Biochemist: The target is a CYTH domain-containing protein from Chloroflexota, and the site mixes greasy and charged side chains across its strands and an adjoining loop. How does a nanobody cover the former while accommodating the latter?

The target sequence is: MIRIRKTYTGVNPELLYAEIRDFTLKQGAVRGEDKLETYTLPDQSADFITRGTLTFNVKGEPGKESLRVHIVGSARGETKLMLDADEAHFPQEKLNAIQEDLDFIFGSYEAEG

The starting nanobody is: QVQLQESGGGLVQPGGSLRLSCAASGGTSSNSLESWVRQAPGEGREWVSSIDVEYDFIFYADSVKGRFTIARDNVKNTLYLLMDSLKSDDTAVYYCAKLDLGEGGRVFTHWGQGTQVTVSS

Computed backbone of the complex, before any changes:
């Protein structure tokens, strides 16, 4: 199991969610669950936190995850990303390609962890 | 139905420390944002910090970064706020809030009763 964590500043979590889905599908991944939720912060700002979950399954095995993506954050603050890959079923080369795509689009927004 | 009870507030001098606790009972959701929100007299509510319970993603307001620490004890189902280097500006009633996704995608907020923190020399 490989776990990758990234933190971005000023990145829209819905945009990150959509782009990483597209990057992962480009690698031939089999779509699992898509879940995107938005929470209004309970303060006077009426700002938002977005939580997104994407899963991708082993080909021919519904319900067996090879990759899980979790995103939480807001465009006005930090957006945090987790990638959990089963290295037995999700090749390192594809995981590297997804990370290269992320760095190309969002790399300048990446914050020190 | 979720019930939230805060404790640990009190009177402290500037530079002091407090630990707030928020005990949750009656609820069963494990996939929520848990938050601290504060309200000073005559002011609106101000978000302080949140934790994503499932993945331990932690967020702070700029006004408290480096001074406050949010933490959760999953066995006790208790949310904590460790407050260090307290300033008079931190004087407020502190509430815990649990933000759950309800039916139809509607966010539902559960509030505690609040605990008073007073920072005074």
């Amino acid at each position: 199991m490989i776990r990758i964590r990234k933190t971005y500043t000023g990145v829209n979590p819905e945009l990150l969610y959509a782009e990483i889905r597209d990057f992962t599908l480009k690698q031939g991944a089999v779509r699992g669950e898509d879940k995107l939720e938005t929470y209004t912060l309970p303060d006077q700002s009426a700002d938002f936190i977005t939580r997104g979950t994407l899963t991708f399954n082993v080909k021919g095995e519904p319900g067996k995850e090879s990759l899980r993506v979790h995103i939480v954050g807001s465009a006005r603050g930090e957006t945090k990303l987790m990638l959990d890959a089963d290295e037995a079923h999700f090749p390192q080369e594809k995981l590297n390609a997804i990370q290269e795509d992320l760095d190309f689009i969002f790399g300048s927004y990446e914050a020190e962890g | 139905q979720v019930q939230l009870q805060e404790s640990g507030g009190g009177l402290v001098q500037p530079g002091g420390s407090l630990r707030l606790s928020c005990a949750a009972s009656g609820g069963t959701s494990s996939n929520s944002l848990e938050s601290w929100v504060r309200q000073a007299p005559g002011e609106g509510r101000e978000w302080v910090s949140s934790i994503d319970v499932e993945y331990d993603f932690i967020f702070y307001a700029d006004s408290v970064k480096g001074r406050f620490t949010i933490a959760r004890d999953n066995v006790k189902n208790t949310l904590y706020l460790l407050m260090d280097s307290l300033k008079s500006d931190d004087t407020a009633v502190y509430y815990c809030a649990k933000l759950d996704l309800g039916e139809g995608g509607r966010v539902f907020t559960h509030w505690g009763q609040g605990t008073q923190v007073t920072v005074s020399s």

Structural biologist: Every structure and binding effect here is inferred by computation rather than observed. Numbering runs sequentially along each chain, not by an antibody scheme. Each variant is built on the best design so far, the incumbent, and its replacements carry forward only if it does better.

Biochemist: Would you expect Y55->L with F59->R, both in CDR2, to loosen the binder's hold?

Structural biologist: Yes, the predicted hold loosens greatly. In the starting design, Y55 rests against target H70 and M82, while F59 covers target V72, G73, E78 and K80. The variant cannot be placed reliably. Losing aromatic packing is a plausible cause, but this pair doesn't separate the two replacements.

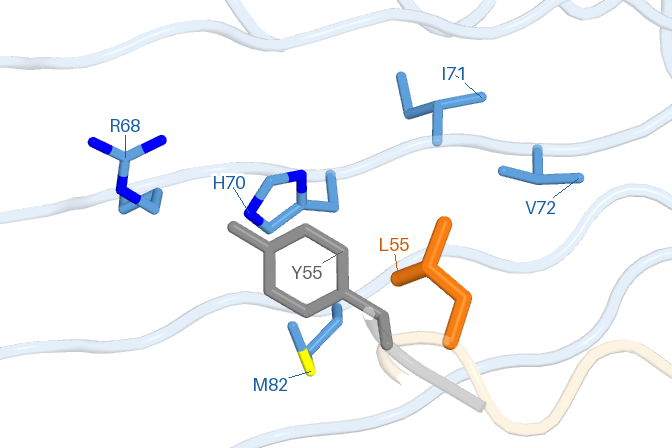
Y55->L near target H70, V72 and M82, with the old side chain gray, the new one orange and target residues blue. Each close-up shows one of several predicted models, with close polar atoms joined by dashes; the discussion ignores those that don't recur across predictions.

Biochemist: How does D52->N in CDR2 with V107->A in CDR3 fare against the incumbent?

Structural biologist: It is predicted to fare far worse. D52 forms a salt bridge with target R51, hydrogen-bonds to target H70 and touches target V72, while V107 meets target Y39. No dependable pose emerges, though asparagine lacks the charge that the salt bridge requires.

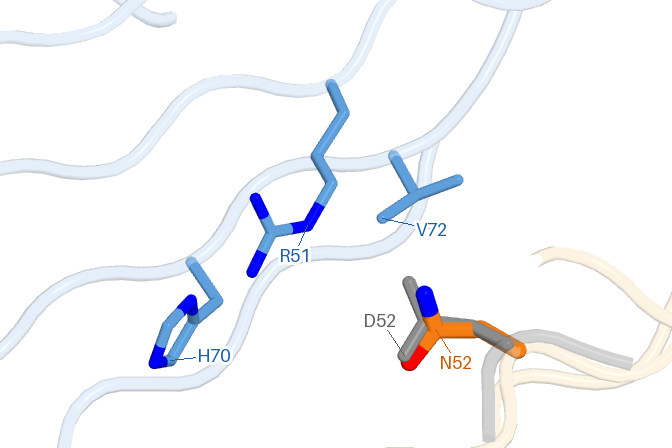
D52->N beside target R51, H70 and V72.

Biochemist: How does binding shift, if at all, with D52->V and I58->E in CDR2?

Structural biologist: Computed binding hardly shifts. V52 touches target V72 but gives up the salt bridge and hydrogen bond. Position 58 stays peripheral, grazing target K80 and now E78. Binder N31, F57 and L99 also lose contacts, so the contacts don't explain the tie.

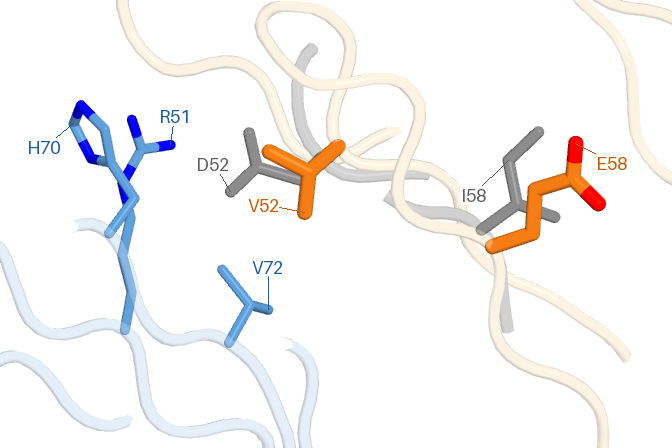
D52->V and I58->E, with target R51, H70 and V72.

Biochemist: Would D52->T with L99->V in CDR3 loosen the hold?

Structural biologist: Yes, the modelled hold loosens. Threonine removes the charge facing target R51, and valine shortens a side chain that reaches target P42. Either could matter, and the new contacts are too uncertain to read.

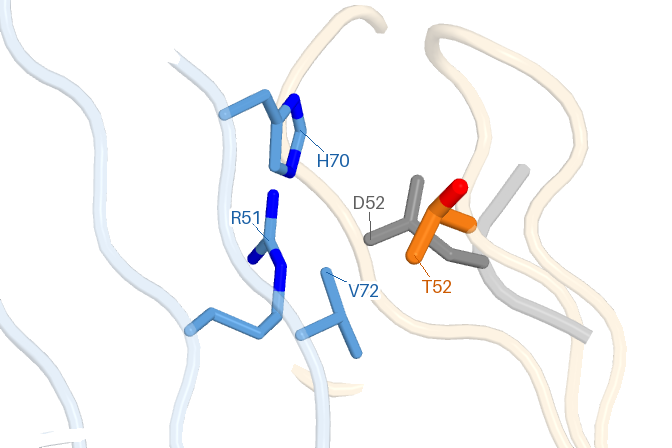
D52->T near target R51, H70 and V72.

Biochemist: Could you describe how D52->G fares on its own?

Structural biologist: It fares far worse in the prediction, with no reliable placement. Glycine offers target R51, H70 and V72 neither charge nor side-chain packing, and it may make CDR2 more flexible. Valine at least keeps some packing, which may be why that variant holds up.

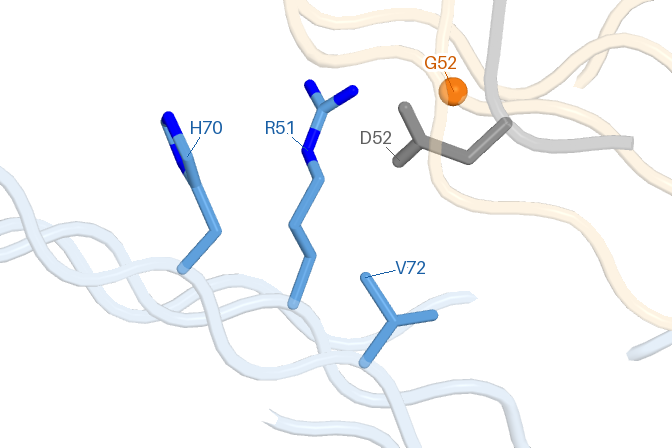
D52->G with target R51, H70 and V72.

Biochemist: Does binding shift with L99->T and V107->A in CDR3?

Structural biologist: Predicted binding stays about level. Position 99 trades target P42 for Y39, A107 still reaches target Y39, and binder R45 loses its backbone hydrogen bond with target Q44. Alanine being tolerated here suggests that D52->N is the costly half of its earlier pairing.

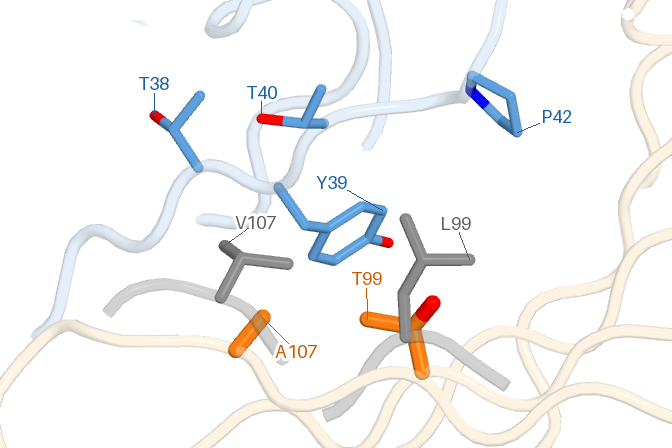
L99->T and V107->A near target Y39 and P42.

Biochemist: Would you expect F57->Y with F59->W in CDR2 to weaken the grip?

Structural biologist: Yes, the expected grip is weaker. F57 nestles among target R5, H70, V72, K80, L81 and M82, next to the patch under F59. An added hydroxyl or a larger ring may fit poorly there, but no trustworthy pose shows which.

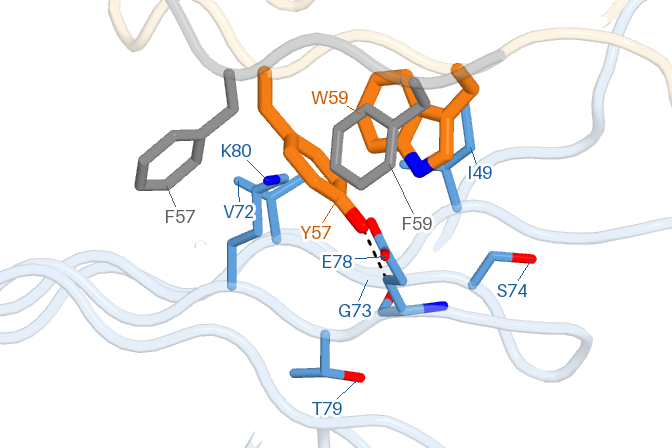
F57->Y and F59->W with target I49, V72, E78 and K80.

Biochemist: How does D52->E with V107->E compare with the incumbent?

Structural biologist: It is predicted to fare better and becomes the incumbent. E52 keeps the salt bridge to target R51, while E107 leaves target Y39 and finds no lasting partner. Binder R106 gains a backbone hydrogen bond with target T40, binder V37 takes over from L99 against target P42, and binder N31 changes how it hydrogen-bonds to target R51. The longer acid may let the interface settle differently, but neither replacement can be credited alone.

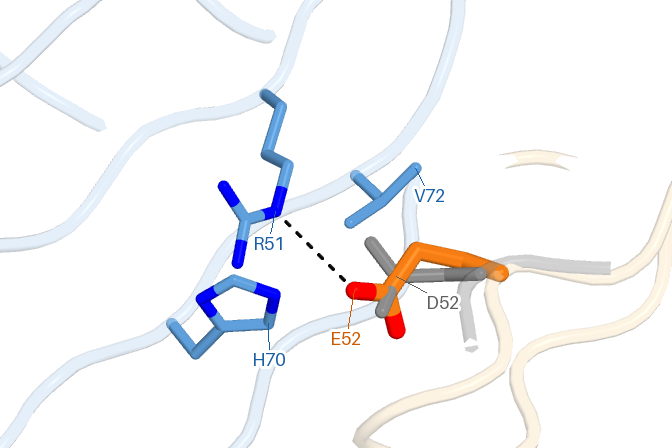
D52->E beside target R51, H70 and V72.

Biochemist: Can you tell me how binding shifts with L101->Y in CDR3?

Structural biologist: Computed binding shifts upward, so Y101 is carried forward. Both side chains lie against target Y39 and R51, but a flat ring probably suits an aromatic neighbour and a guanidinium group better. Binder E52 gains packing with target H70, and binder R106 with target Y39, although binder E54 loses its salt bridge to target R51.

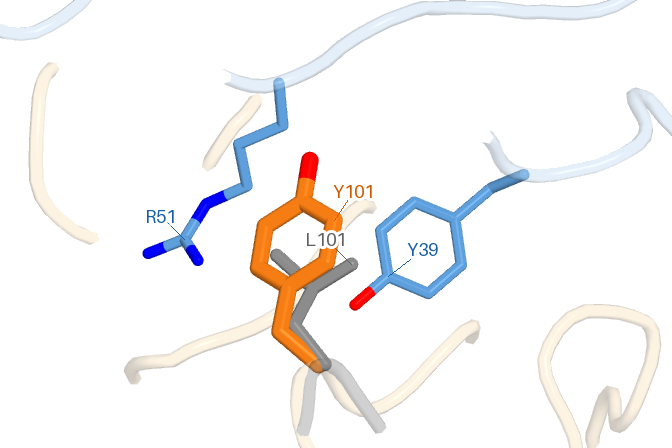
L101->Y with target Y39 and R51.

Biochemist: Would E52->N with R106->V in CDR3 loosen the hold?

Structural biologist: Yes, the predicted hold loosens sharply. The incumbent pairs E52 with target R51 and R106 with target E37. Neutral replacements can form neither salt bridge, a likely reason for the loss, though the variant has no credible pose to inspect.

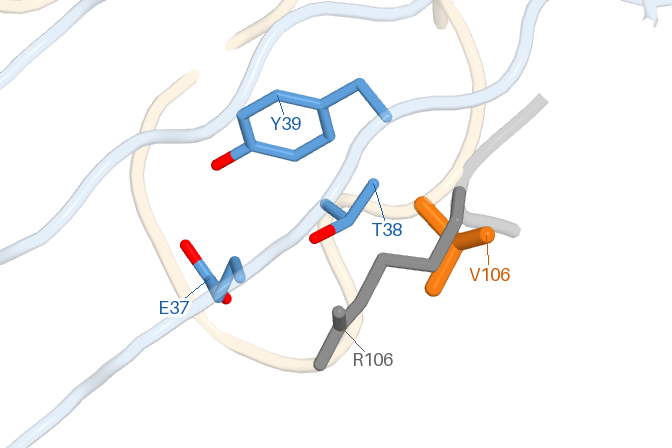
R106->V near target E37, T38 and Y39.

Biochemist: How does L33->V in CDR1 with R106->W fare?

Structural biologist: It fares far worse, as modelled. Position 33 moves from target I49 to Y39. W106 lies against target Y39 and T40 but cannot form the salt bridge to target E37. Binder R45, F59 and Y101 lose contacts too, and gains at binder E52 and E54 apparently don't compensate.

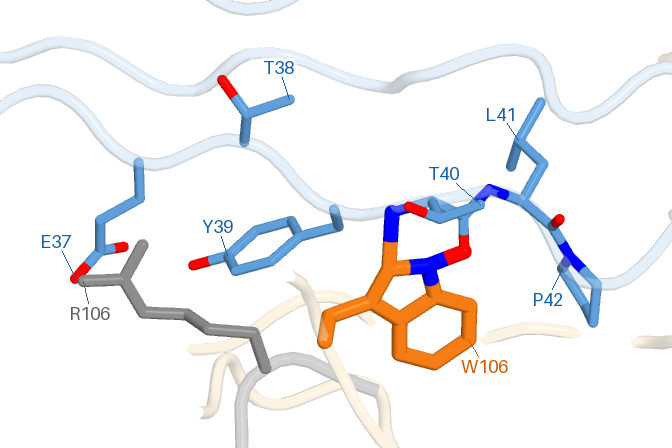
R106->W beside target E37, Y39 and T40.

Biochemist: Which way, if any, does binding move with R106->K?

Structural biologist: Predicted binding doesn't move appreciably. Lysine stays positive but drops arginine's contacts with target E37 and Y39, bonding through its backbone to target T40. Binder G44 gains a hydrogen bond to target Q44. That salt bridge therefore seems dispensable.

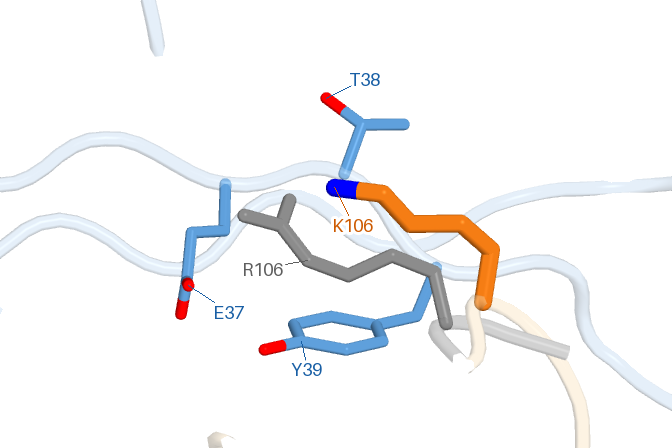
R106->K with target E37, T38 and Y39.

Biochemist: Would you expect Y101->F to loosen the hold?

Structural biologist: No, the computed hold is essentially unchanged. Phenylalanine meets target Y39 and R51 as tyrosine does, suggesting that the ring matters more than the hydroxyl. The incumbent keeps Y101.

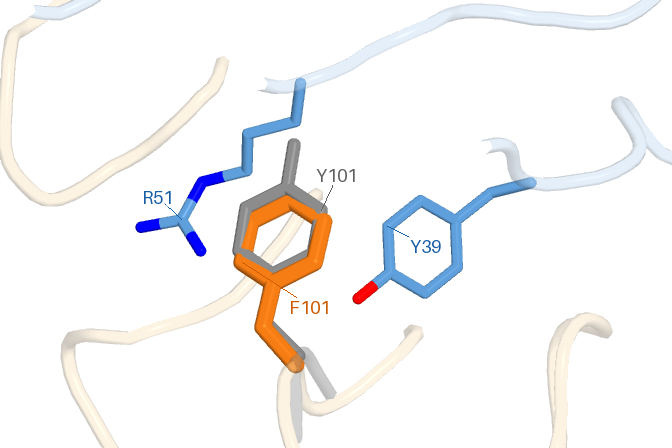
Y101->F against target Y39 and R51.

Biochemist: How does Y55->T in CDR2 with G105->E in CDR3 fare?

Structural biologist: It fares better in the prediction, and both replacements join the incumbent. T55 preserves tyrosine's backbone hydrogen bond to target R5 and its packing with target H70 and M82, so a large ring seems unnecessary here. E105 only brushes target Y39, where glycine has no stable contact, and binder E52 lets go of target H70. These contacts don't account for the gain.

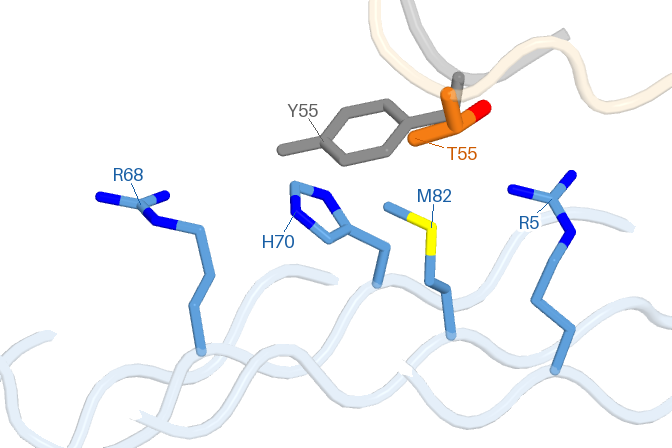
Y55->T among target R5, H70 and M82.

Biochemist: How does binding shift with E105->G and R106->K?

Structural biologist: Modelled binding stays about the same. Position 105 skims target Y39 either way. K106 keeps the backbone bond with target T40 while losing the contacts with target E37 and Y39. Since undoing E105 costs little here, T55 may be the more useful half of the previous pair.

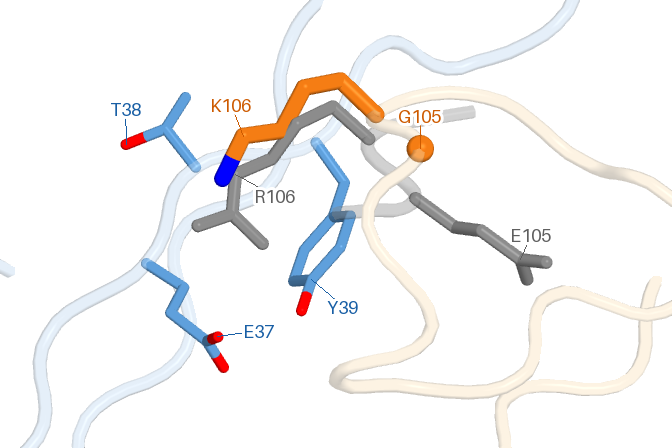
R106->K and E105->G near target E37, T38 and Y39.

Biochemist: Would F59->R alone loosen the hold?

Structural biologist: Yes, the predicted hold is far looser. F59 spans target I49, V72, G73, E78 and K80, whereas arginine retains only I49. Binder L33, F57 and G102 also lose contacts. A flexible, charged side chain seems a poor cover for this patch, which may also help explain the result with Y55->L.

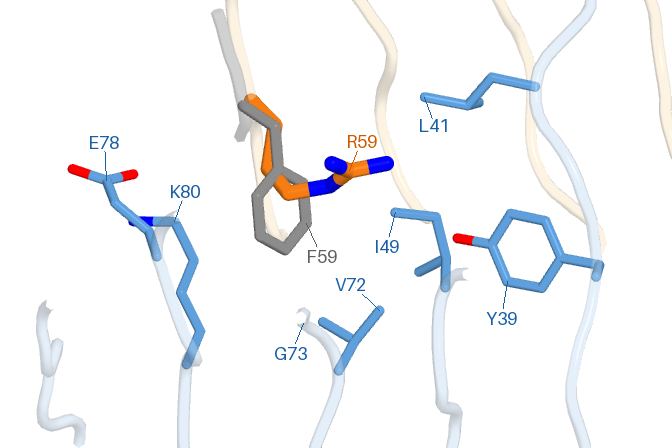
F59->R with target I49, V72, G73, E78 and K80.

Biochemist: Could you describe how G102->F in CDR3 fares?

Structural biologist: It is expected to fare about equally. Glycine's backbone hydrogen bond to target Y39 disappears, the new ring finds no consistent partner, and binder L33 leaves target I49. The extra bulk seems to buy nothing.

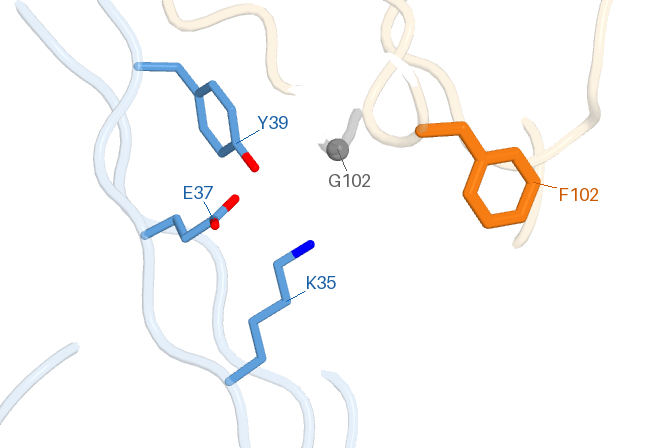
G102->F near target K35, E37 and Y39.

Biochemist: Does binding shift with N31->M in CDR1 and E105->I?

Structural biologist: Computed binding shows no real shift. Methionine gives up asparagine's hydrogen bond to target R51 and merely grazes it, while position 105 still just brushes target Y39. New contacts from binder G44 to target Q44 and binder E54 to target H70 may offset the loss.

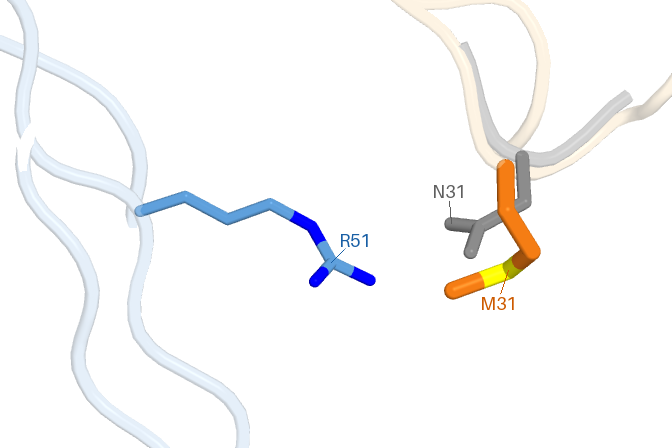
N31->M beside target R51.

Biochemist: Would you expect F108->E in CDR3 to loosen the hold?

Structural biologist: Yes, the modelled hold loosens. F108 leans on L41 and P42 in the target's loop, while glutamate makes no persistent contact, probably because a charge suits that greasy surface poorly. Binder G102 and R106 lose their backbone bonds to the target and binder F59 leaves target I49, although binder E107 now touches target Y39.

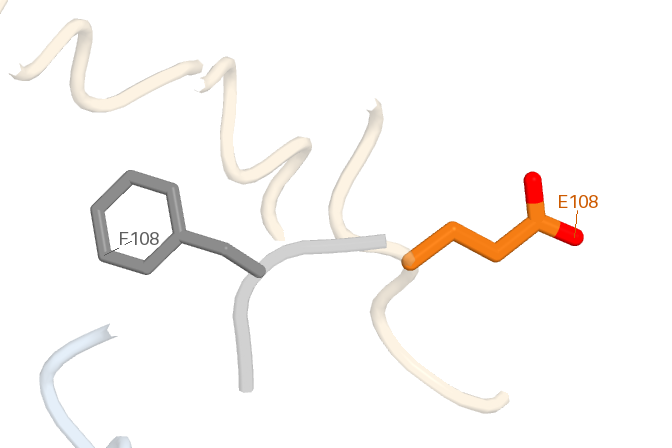
F108->E, with the old binder laid onto the new pose and no target residue near enough to draw.

Biochemist: Which design comes out best overall?

Structural biologist: The incumbent carrying D52->E, Y55->T, L101->Y, G105->E and V107->E. It is predicted to bind far better than the start, with a confidently modelled interface.

Its sequence is: QVQLQESGGGLVQPGGSLRLSCAASGGTSSNSLESWVRQAPGEGREWVSSIEVETDFIFYADSVKGRFTIARDNVKNTLYLLMDSLKSDDTAVYYCAKLDYGEGEREFTHWGQGTQVTVSS

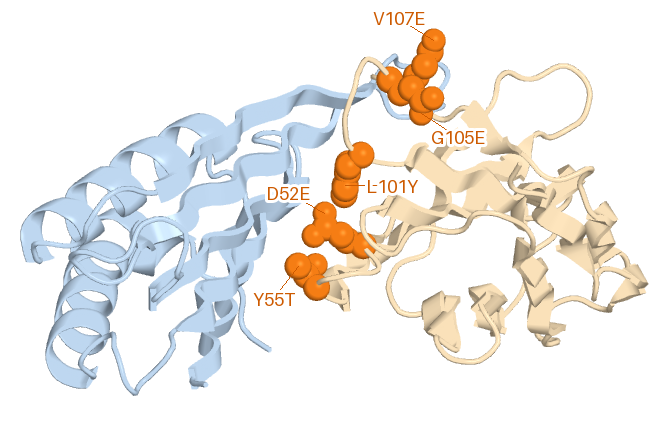
The whole final complex, with the target pale blue, the binder pale orange and side chains that differ from the start as orange spheres.

Biochemist: So what does this target want from a binder?

Structural biologist: The predictions favor phenylalanines at binder positions 57 and 59 over the patch around target V72, an aromatic ring at 101 against target Y39 and R51, and phenylalanine at 108 against target L41 and P42. Framework residues V37, R45, W47 and W111 help hold that same target loop.

They also favor an acid at binder position 52 facing target R51, with glutamate in the best design, although one valine variant holds level. Arginine or lysine serves at 106, whose backbone bonds to target T40, and threonine suffices at 55. Binder positions 31, 102, 105 and 107 appear more forgiving.

The clearest things to avoid are arginine at 59, glutamate at 108 and glycine at 52. Asparagine or threonine at 52, valine or tryptophan at 106, and larger aromatics at 57 and 59 also look unfavorable, though that evidence comes only from paired replacements.